# Mutations in a nanobody modeled against a glutaredoxin domain

The starting design is a 122-residue nanobody directed at a glutaredoxin domain-containing protein from Paenibacillaceae. All structures and changes in binding described here are computed, not measured.

Target sequence: MSEINQKEPIQIYTIPTCSDCHFAKRYFNEQQIPFIEYNCEEDMKYAKEVLEMTGKQIVPTIVIQDKVFVGFAENLNEISKLLQ

Starting design: EVQLVESGGRLVRTGGSLRLSCAASGRTSSIYEMGWFRQAPGKEREVVAAIFLSNGFTWHADFVKGRFTISRDNAKNTVYLQMNSLKPEDTAVYYCAADDGPYGFGAEDRYWGQGTQVTVSS

This is the structural model for those sequences.
Amino acid sequence: MSEINQKEPIQIYTIPTCSDCHFAKRYFNEQQIPFIEYNCEEDMKYAKEVLEMTGKQIVPTIVIQDKVFVGFAENLNEISKLLQ
Amino acid sequence: EVQLVESGGRLVRTGGSLRLSCAASGRTSSIYEMGWFRQAPGKEREVVAAIFLSNGFTWHADFVKGRFTISRDNAKNTVYLQMNSLKPEDTAVYYCAADDGPYGFGAEDRYWGQGTQVTVSS
Repeated sequence: MSEINQKEPIQIYTIPTCSDCHFAKRYFNEQQIPFIEYNCEEDMKYAKEVLEMTGKQIVPTIVIQDKVFVGFAENLNEISKLLQ
Repeated sequence: EVQLVESGGRLVRTGGSLRLSCAASGRTSSIYEMGWFRQAPGKEREVVAAIFLSNGFTWHADFVKGRFTISRDNAKNTVYLQMNSLKPEDTAVYYCAADDGPYGFGAEDRYWGQGTQVTVSS
């Protein structure tokens, strides 16, 4: 783990047909980075949480420490630097 | 506003290879991601592979990794799915999809093609 090792696991909001969500989970798994997945099709409260955080019902929404990212592939460079 | 046309689906034997094509037309400058999905009869649609157009990153589902490869024509809004080592389990209608942003699950439309049938025989 990095110097910021006291933080909670990464949170990722997903739906099953979201390719970018699968990309993110593959990345975190391959880097052995723990995360919690919230499936927005499984429980609508997760969709409402995404709306509150981002203003849209949009996935993947990824919470790392106190930062919220919308989309994984387009944010990969920033995310990878944050997790170094 | 975006039209997607798949082609290349046909009957092939187990172990065979096939390449699918998806041509995008219309208002294509804002497309964020293109990908392939498949749906077998009586099954739910599942994501097969994706390519992210801004940076060229690709993703492939575990059940096809090492056998299928998504790629893109640099000069065109066309993506391909190269399918090698085909198995009867790969039999499905294959759909091309395009998104003009991260997945909306409430408001934003995704664009779909009409599908192309792939049948893998023993």

Numbering runs sequentially along each chain, not by an antibody scheme. The binder's CDR3 lays P102, Y103 and F105 on a largely hydrophobic patch that includes target I15, C18, I58 and V59, and forms backbone hydrogen bonds with target Q57 and V59. In CDR2, F52, F57 and W59 gather around target F23, which lies in a helix. In CDR1, Y32 and E33 hydrogen-bond to target D20 and S19, respectively, while framework D62 forms a salt bridge with target R26.

Each mutant is made from the parent, meaning the best binder so far, and compared with it.

## 1. Positions 103, 104 and 105

Mutating Y to F at position 103, G to R at position 104 and F to T at position 105 is predicted to make the binder far inferior to the parent. The mutant cannot be placed reliably on the target. In the parent, F105 rests against target I15, C40, A47, Q57, I58 and V59, a site that a small, polar threonine would fill poorly. That is a plausible cause, but the three mutations are not separated.

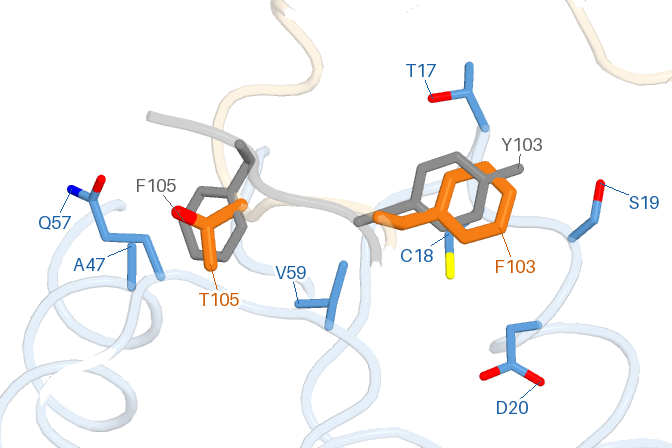
Y to F at position 103 and F to T at position 105, with old side chains in gray, new ones in orange, and target residues including C18, Q57 and V59 in blue. The close-ups each come from a single predicted structure, whose polar contacts are dashed; the discussion ignores those that don't recur across predictions.

## 2. Position 106

The modeled complex suggests that G to A at position 106 leaves binding about the same. Neither residue makes a lasting contact with the target, so the methyl group added to CDR3 apparently has little to act on.

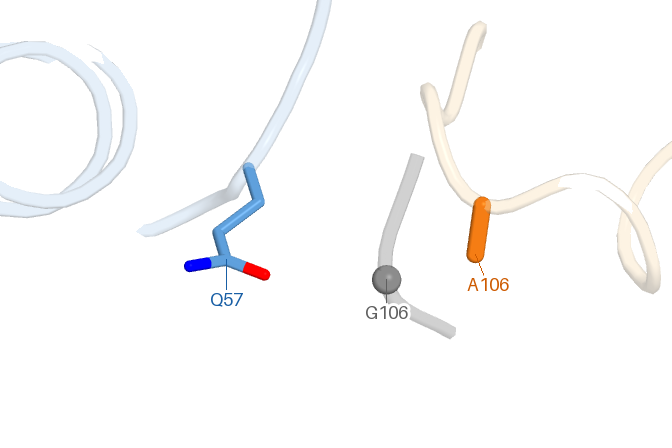
G to A at position 106, with target Q57.

## 3. Position 33

With E to R at position 33, the binder's predicted hold is far looser than the parent's. Binder E33 hydrogen-bonds to target S19, whereas the mutant finds no dependable binding position. Arginine is longer and oppositely charged, and probably cannot replace the carboxylate as a partner for the serine.

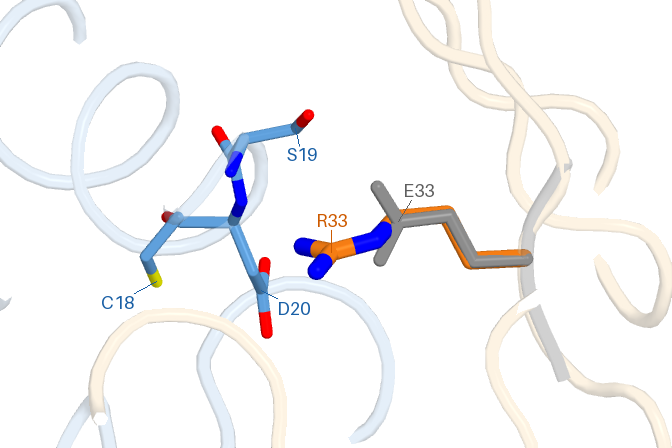
E to R at position 33, overlaid on the parent's pose, with target C18, S19 and D20.

## 4. Position 106

For G to D at position 106, the computed verdict is that binding holds roughly steady. Like glycine, the aspartate has no consistent partner on the target, and the parent is retained.

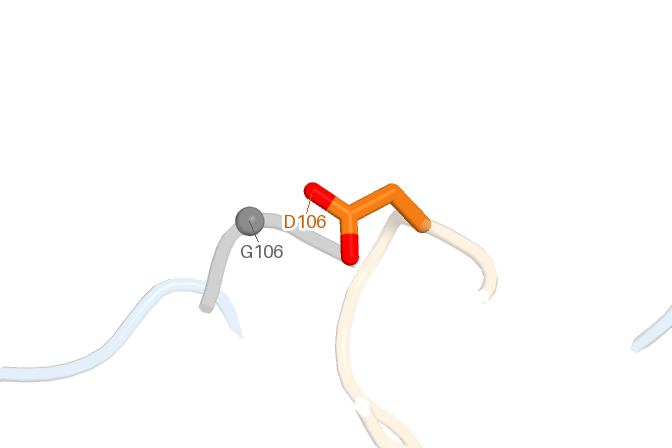
G to D at position 106, with the parent overlaid on the mutant's pose and no target residue close enough to draw.

## 5. Position 103

Y to P at position 103 is predicted to harm binding. Proline keeps the backbone hydrogen bond with target V59 but loses the tyrosine's packing against target C18 and V59. This suggests that the side chain contributes something beyond the backbone pairing.

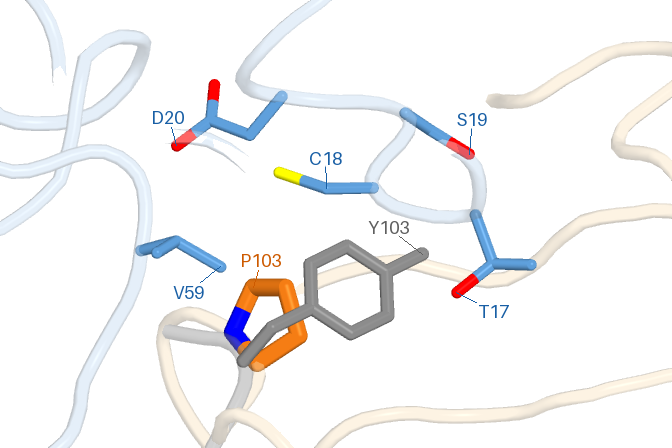
Y to P at position 103, with target residues including C18 and V59.

## 6. Position 59

W to L at position 59 is expected to give a much poorer binder than the parent. The tryptophan spans H22, F23 and R26 on the target helix, and no trustworthy complex emerges without it. Leucine is also hydrophobic, so the breadth of the aromatic ring probably matters here.

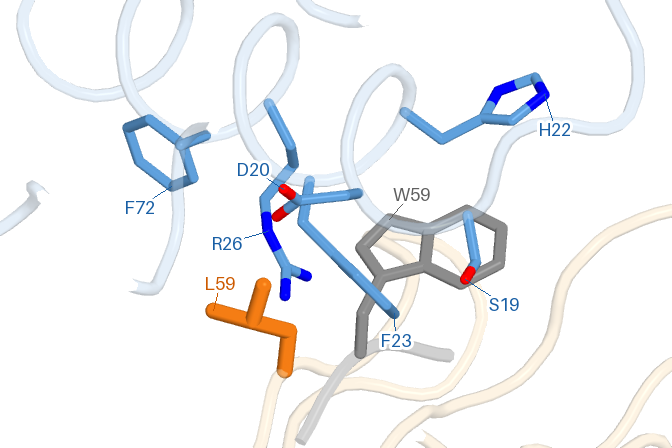
W to L at position 59, with target residues including H22, F23 and R26.

## 7. Position 104

Modeling suggests that G to Y at position 104 does not appreciably change binding. Glycine only grazes target Q57 and I58, while tyrosine hydrogen-bonds to target K56 and lies against K56 and I58. Elsewhere, binder V47 loses contact with target S19. The gains and the loss may offset each other, and the mutation is not kept.

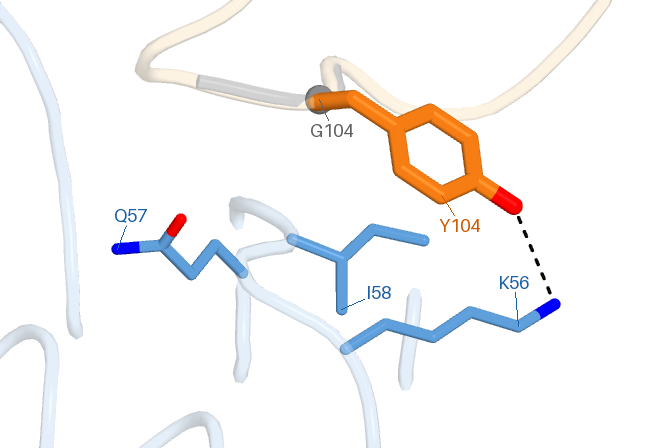
G to Y at position 104, with target K56, Q57 and I58.

## 8. Positions 103, 104 and 107

With Y to L at position 103, G to S at position 104 and A to D at position 107, the predicted hold is firmer than the parent's. Binder L103 keeps the packing against target C18 and V59, preserves the backbone hydrogen bond, and also reaches target I15. Binder S104 only brushes target K56, Q57 and I58, and position 107 has no stable contact before or after.

A branched aliphatic side chain may fit this hydrophobic patch well, although no single mutation can be credited. All three are carried forward in the new parent.

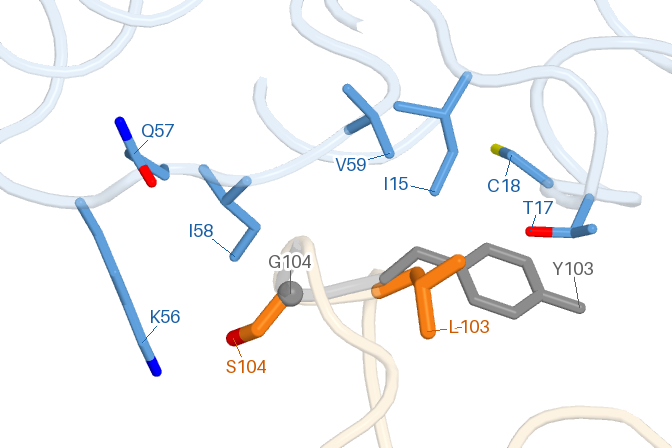
Y to L at position 103 and G to S at position 104, with target residues including I15, C18, Q57 and V59.

## 9. Position 106

For G to D at position 106, now made in the new parent, the computed verdict is improved binding. The position still lacks a persistent target contact, but binder P102 gains packing against target E74. Because the same mutation is neutral in mutant 4, its effect seems to depend on the altered neighbors, perhaps through the shape of CDR3. It is kept.

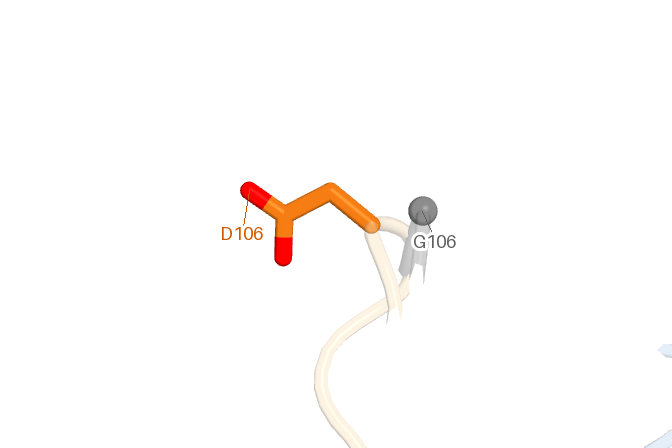
G to D at position 106, with no target residue near enough to show.

## 10. Position 99

D to L at position 99 is predicted to benefit binding. Neither residue at this CDR3 position consistently touches the target. Two contacts seen in earlier designs return: the hydrogen bond from binder N55 to the backbone of target A73, and the packing of binder L103 against target V59. Meanwhile, binder Y32 loses hydrogen bonds to target D20 and the E74 backbone, and binder P102 leaves target G71.

These mixed shifts do not explain the gain. The mutant becomes the parent.

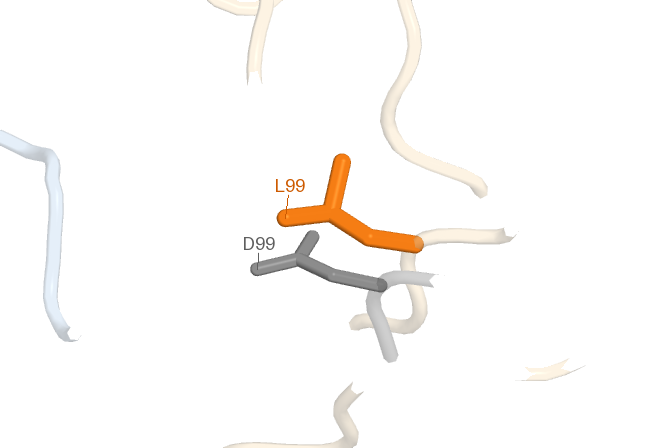
D to L at position 99, with no target residue within drawing range.

## 11. Position 53

L to W at position 53 is expected to make the binder superior to the parent. This CDR2 position has no steady contact with either side chain, but neighboring S54 now rests against target E74 and hydrogen-bonds to its backbone. The larger ring may act indirectly by settling the loop against the target. The mutation is carried forward.

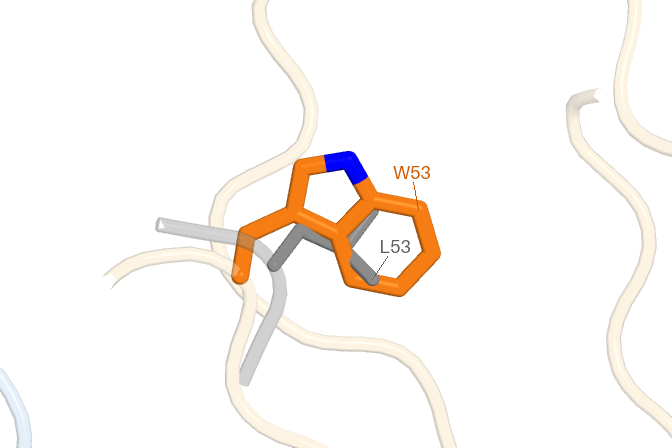
L to W at position 53, with no target residue close enough to appear.

## 12. Positions 52, 55 and 102

Modeling suggests that F to Y at position 52, N to D at position 55 and P to S at position 102 together loosen binding greatly. No reliable complex is obtained. In the parent, F52 contacts target S19, D20, F23 and A73, N55 hydrogen-bonds to the backbone of target A73, and P102 sits against target I58 and V70. Each mutation adds polarity or charge at an existing contact, and any of them could be responsible.

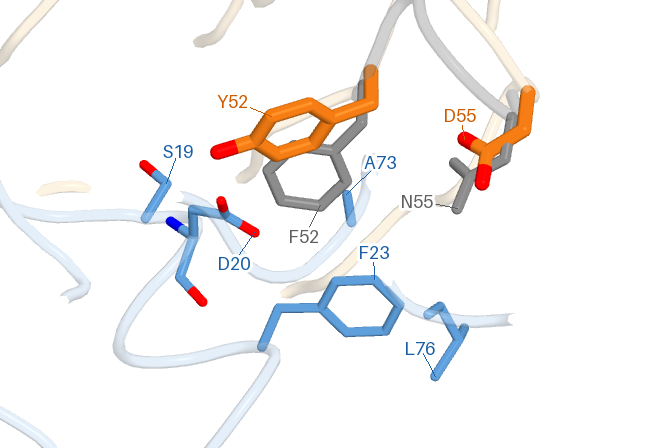
F to Y at position 52 and N to D at position 55, overlaid on the parent's pose, with target residues including D20, F23 and A73.

## 13. Position 110

With R to Y at position 110, the modeled hold is looser than the parent's. Both residues hydrogen-bond to the backbone of target T17. However, binder S54 loses its hydrogen bond to target E74, and binder P102 loses contact with target I58. Tyrosine may preserve the local bond while disturbing the fit elsewhere.

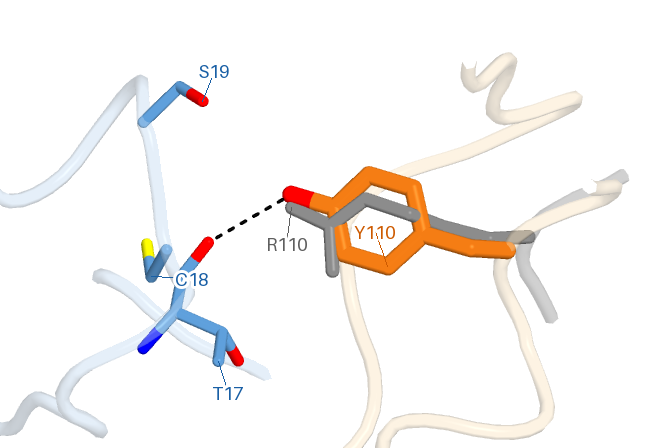
R to Y at position 110, with target T17, C18 and S19.

## 14. Position 110

For R to N at position 110, the computed verdict is sharply worsened binding. The hydrogen bond to target T17 disappears, as does the one between binder S54 and target E74. Asparagine is probably too short to reach the target backbone, which would explain why it costs more than tyrosine.

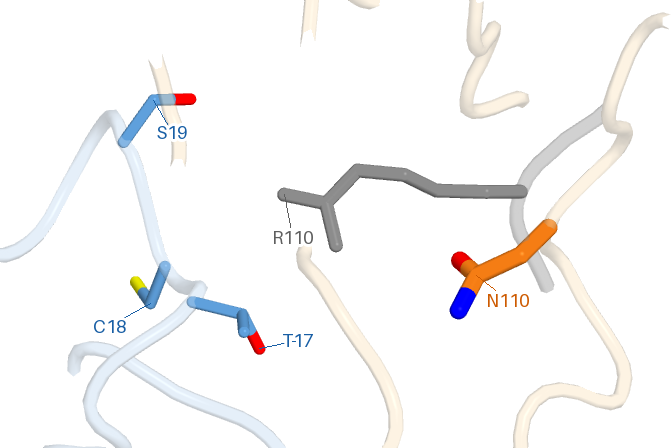
R to N at position 110, with target T17, C18 and S19.

## 15. Positions 33, 57 and 103

Combining E to Y at position 33, F to Y at position 57 and L to F at position 103 is predicted to be very harmful to binding. The mutant has no well-defined placement. In the parent, E33 bonds to target S19, F57 lies against target F23 and L76, and L103 meets target I15, C18 and V59. Mutant 3 makes the loss of binder E33 a reasonable suspect, but phenylalanine at position 103 also appears in the unfavorable mutant 1, so the cause remains open.

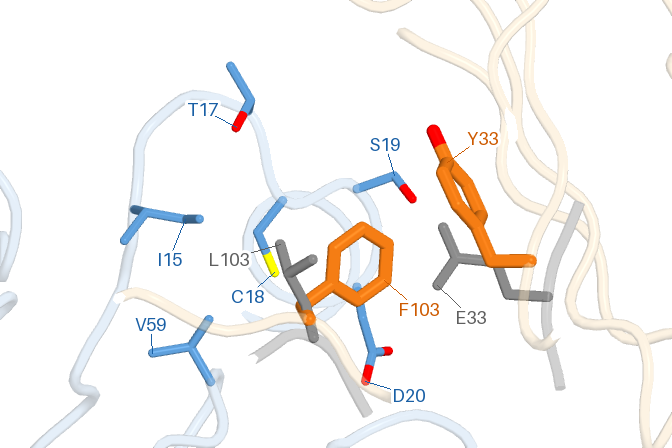
L to F at position 103 and E to Y at position 33, with target residues including I15, C18, S19 and V59.

## 16. Positions 32, 102 and 106

Mutating Y to K at position 32, P to S at position 102 and D to S at position 106 is expected to leave the binder far inferior to the parent. Binder K32 trades the tyrosine's hydrogen bond and packing with target E74 for a salt bridge. Binder S102 keeps contact with target I58 but not V70, and binder S106 lacks the contact that D106 by now makes with target Q57.

Binder F105 also loses its backbone bond to target Q57 and its packing against I58, and binder S54 loses its bond to target E74. The new salt bridge apparently cannot offset this wider loosening.

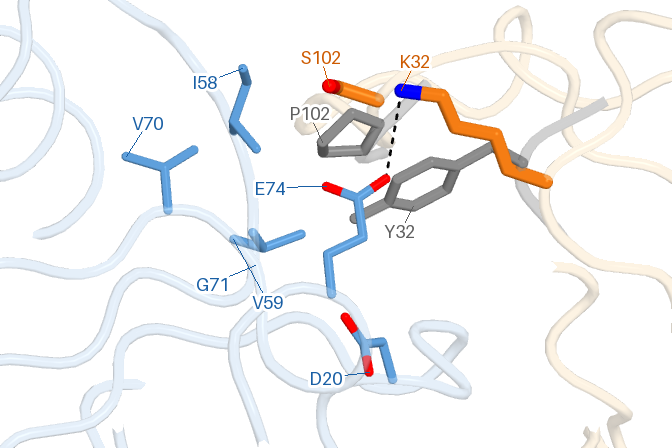
P to S at position 102 and Y to K at position 32, with target residues including I58, V70 and E74.

## The final design

The best design is mutant 11, which is predicted to bind far better than the starting design. It carries L to W at position 53, D to L at position 99, Y to L at position 103, G to S at position 104, G to D at position 106 and A to D at position 107.

Final sequence: EVQLVESGGRLVRTGGSLRLSCAASGRTSSIYEMGWFRQAPGKEREVVAAIFWSNGFTWHADFVKGRFTISRDNAKNTVYLQMNSLKPEDTAVYYCAALDGPLSFDDEDRYWGQGTQVTVSS

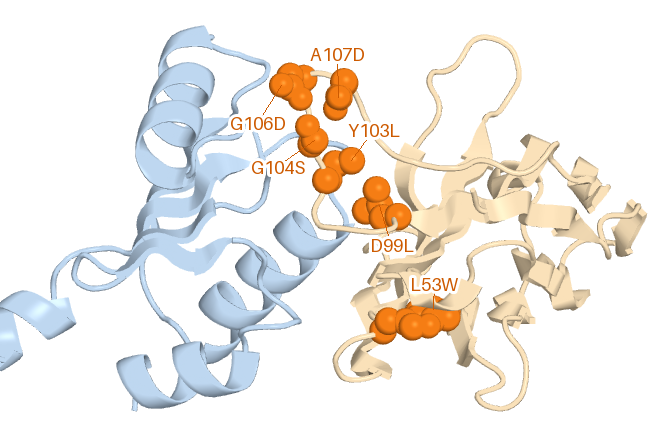
The final complex, with the target in pale blue, the binder in pale orange and side chains that differ from the start as orange spheres.

## What the target wants from a binder

The predictions favor hydrophobic side chains on two target surfaces. Binder P102, L103 and F105 cover the patch around target I15, I58 and V59, with the CDR3 backbone bonded to target Q57 and V59. The binder's aromatic F52, F57 and W59 surround target F23, and of these W59 has the most direct support.

Around this core, the models favor glutamate at binder position 33 for target S19 and arginine at position 110 for the backbone of target T17. Binder S54 and N55 add bonds to the target backbone, and binder D62 pairs with target R26. Residues without steady target contacts can also help, as binder W53 and L99 do, while aspartate at position 106 helps only in the remodeled CDR3.

The predictions argue against leucine at binder position 59, proline at 103, arginine at 33, and tyrosine or especially asparagine at 110. More polar residues at 52, 57, 102 and 105 also look unfavorable, although that evidence comes only from combined mutations.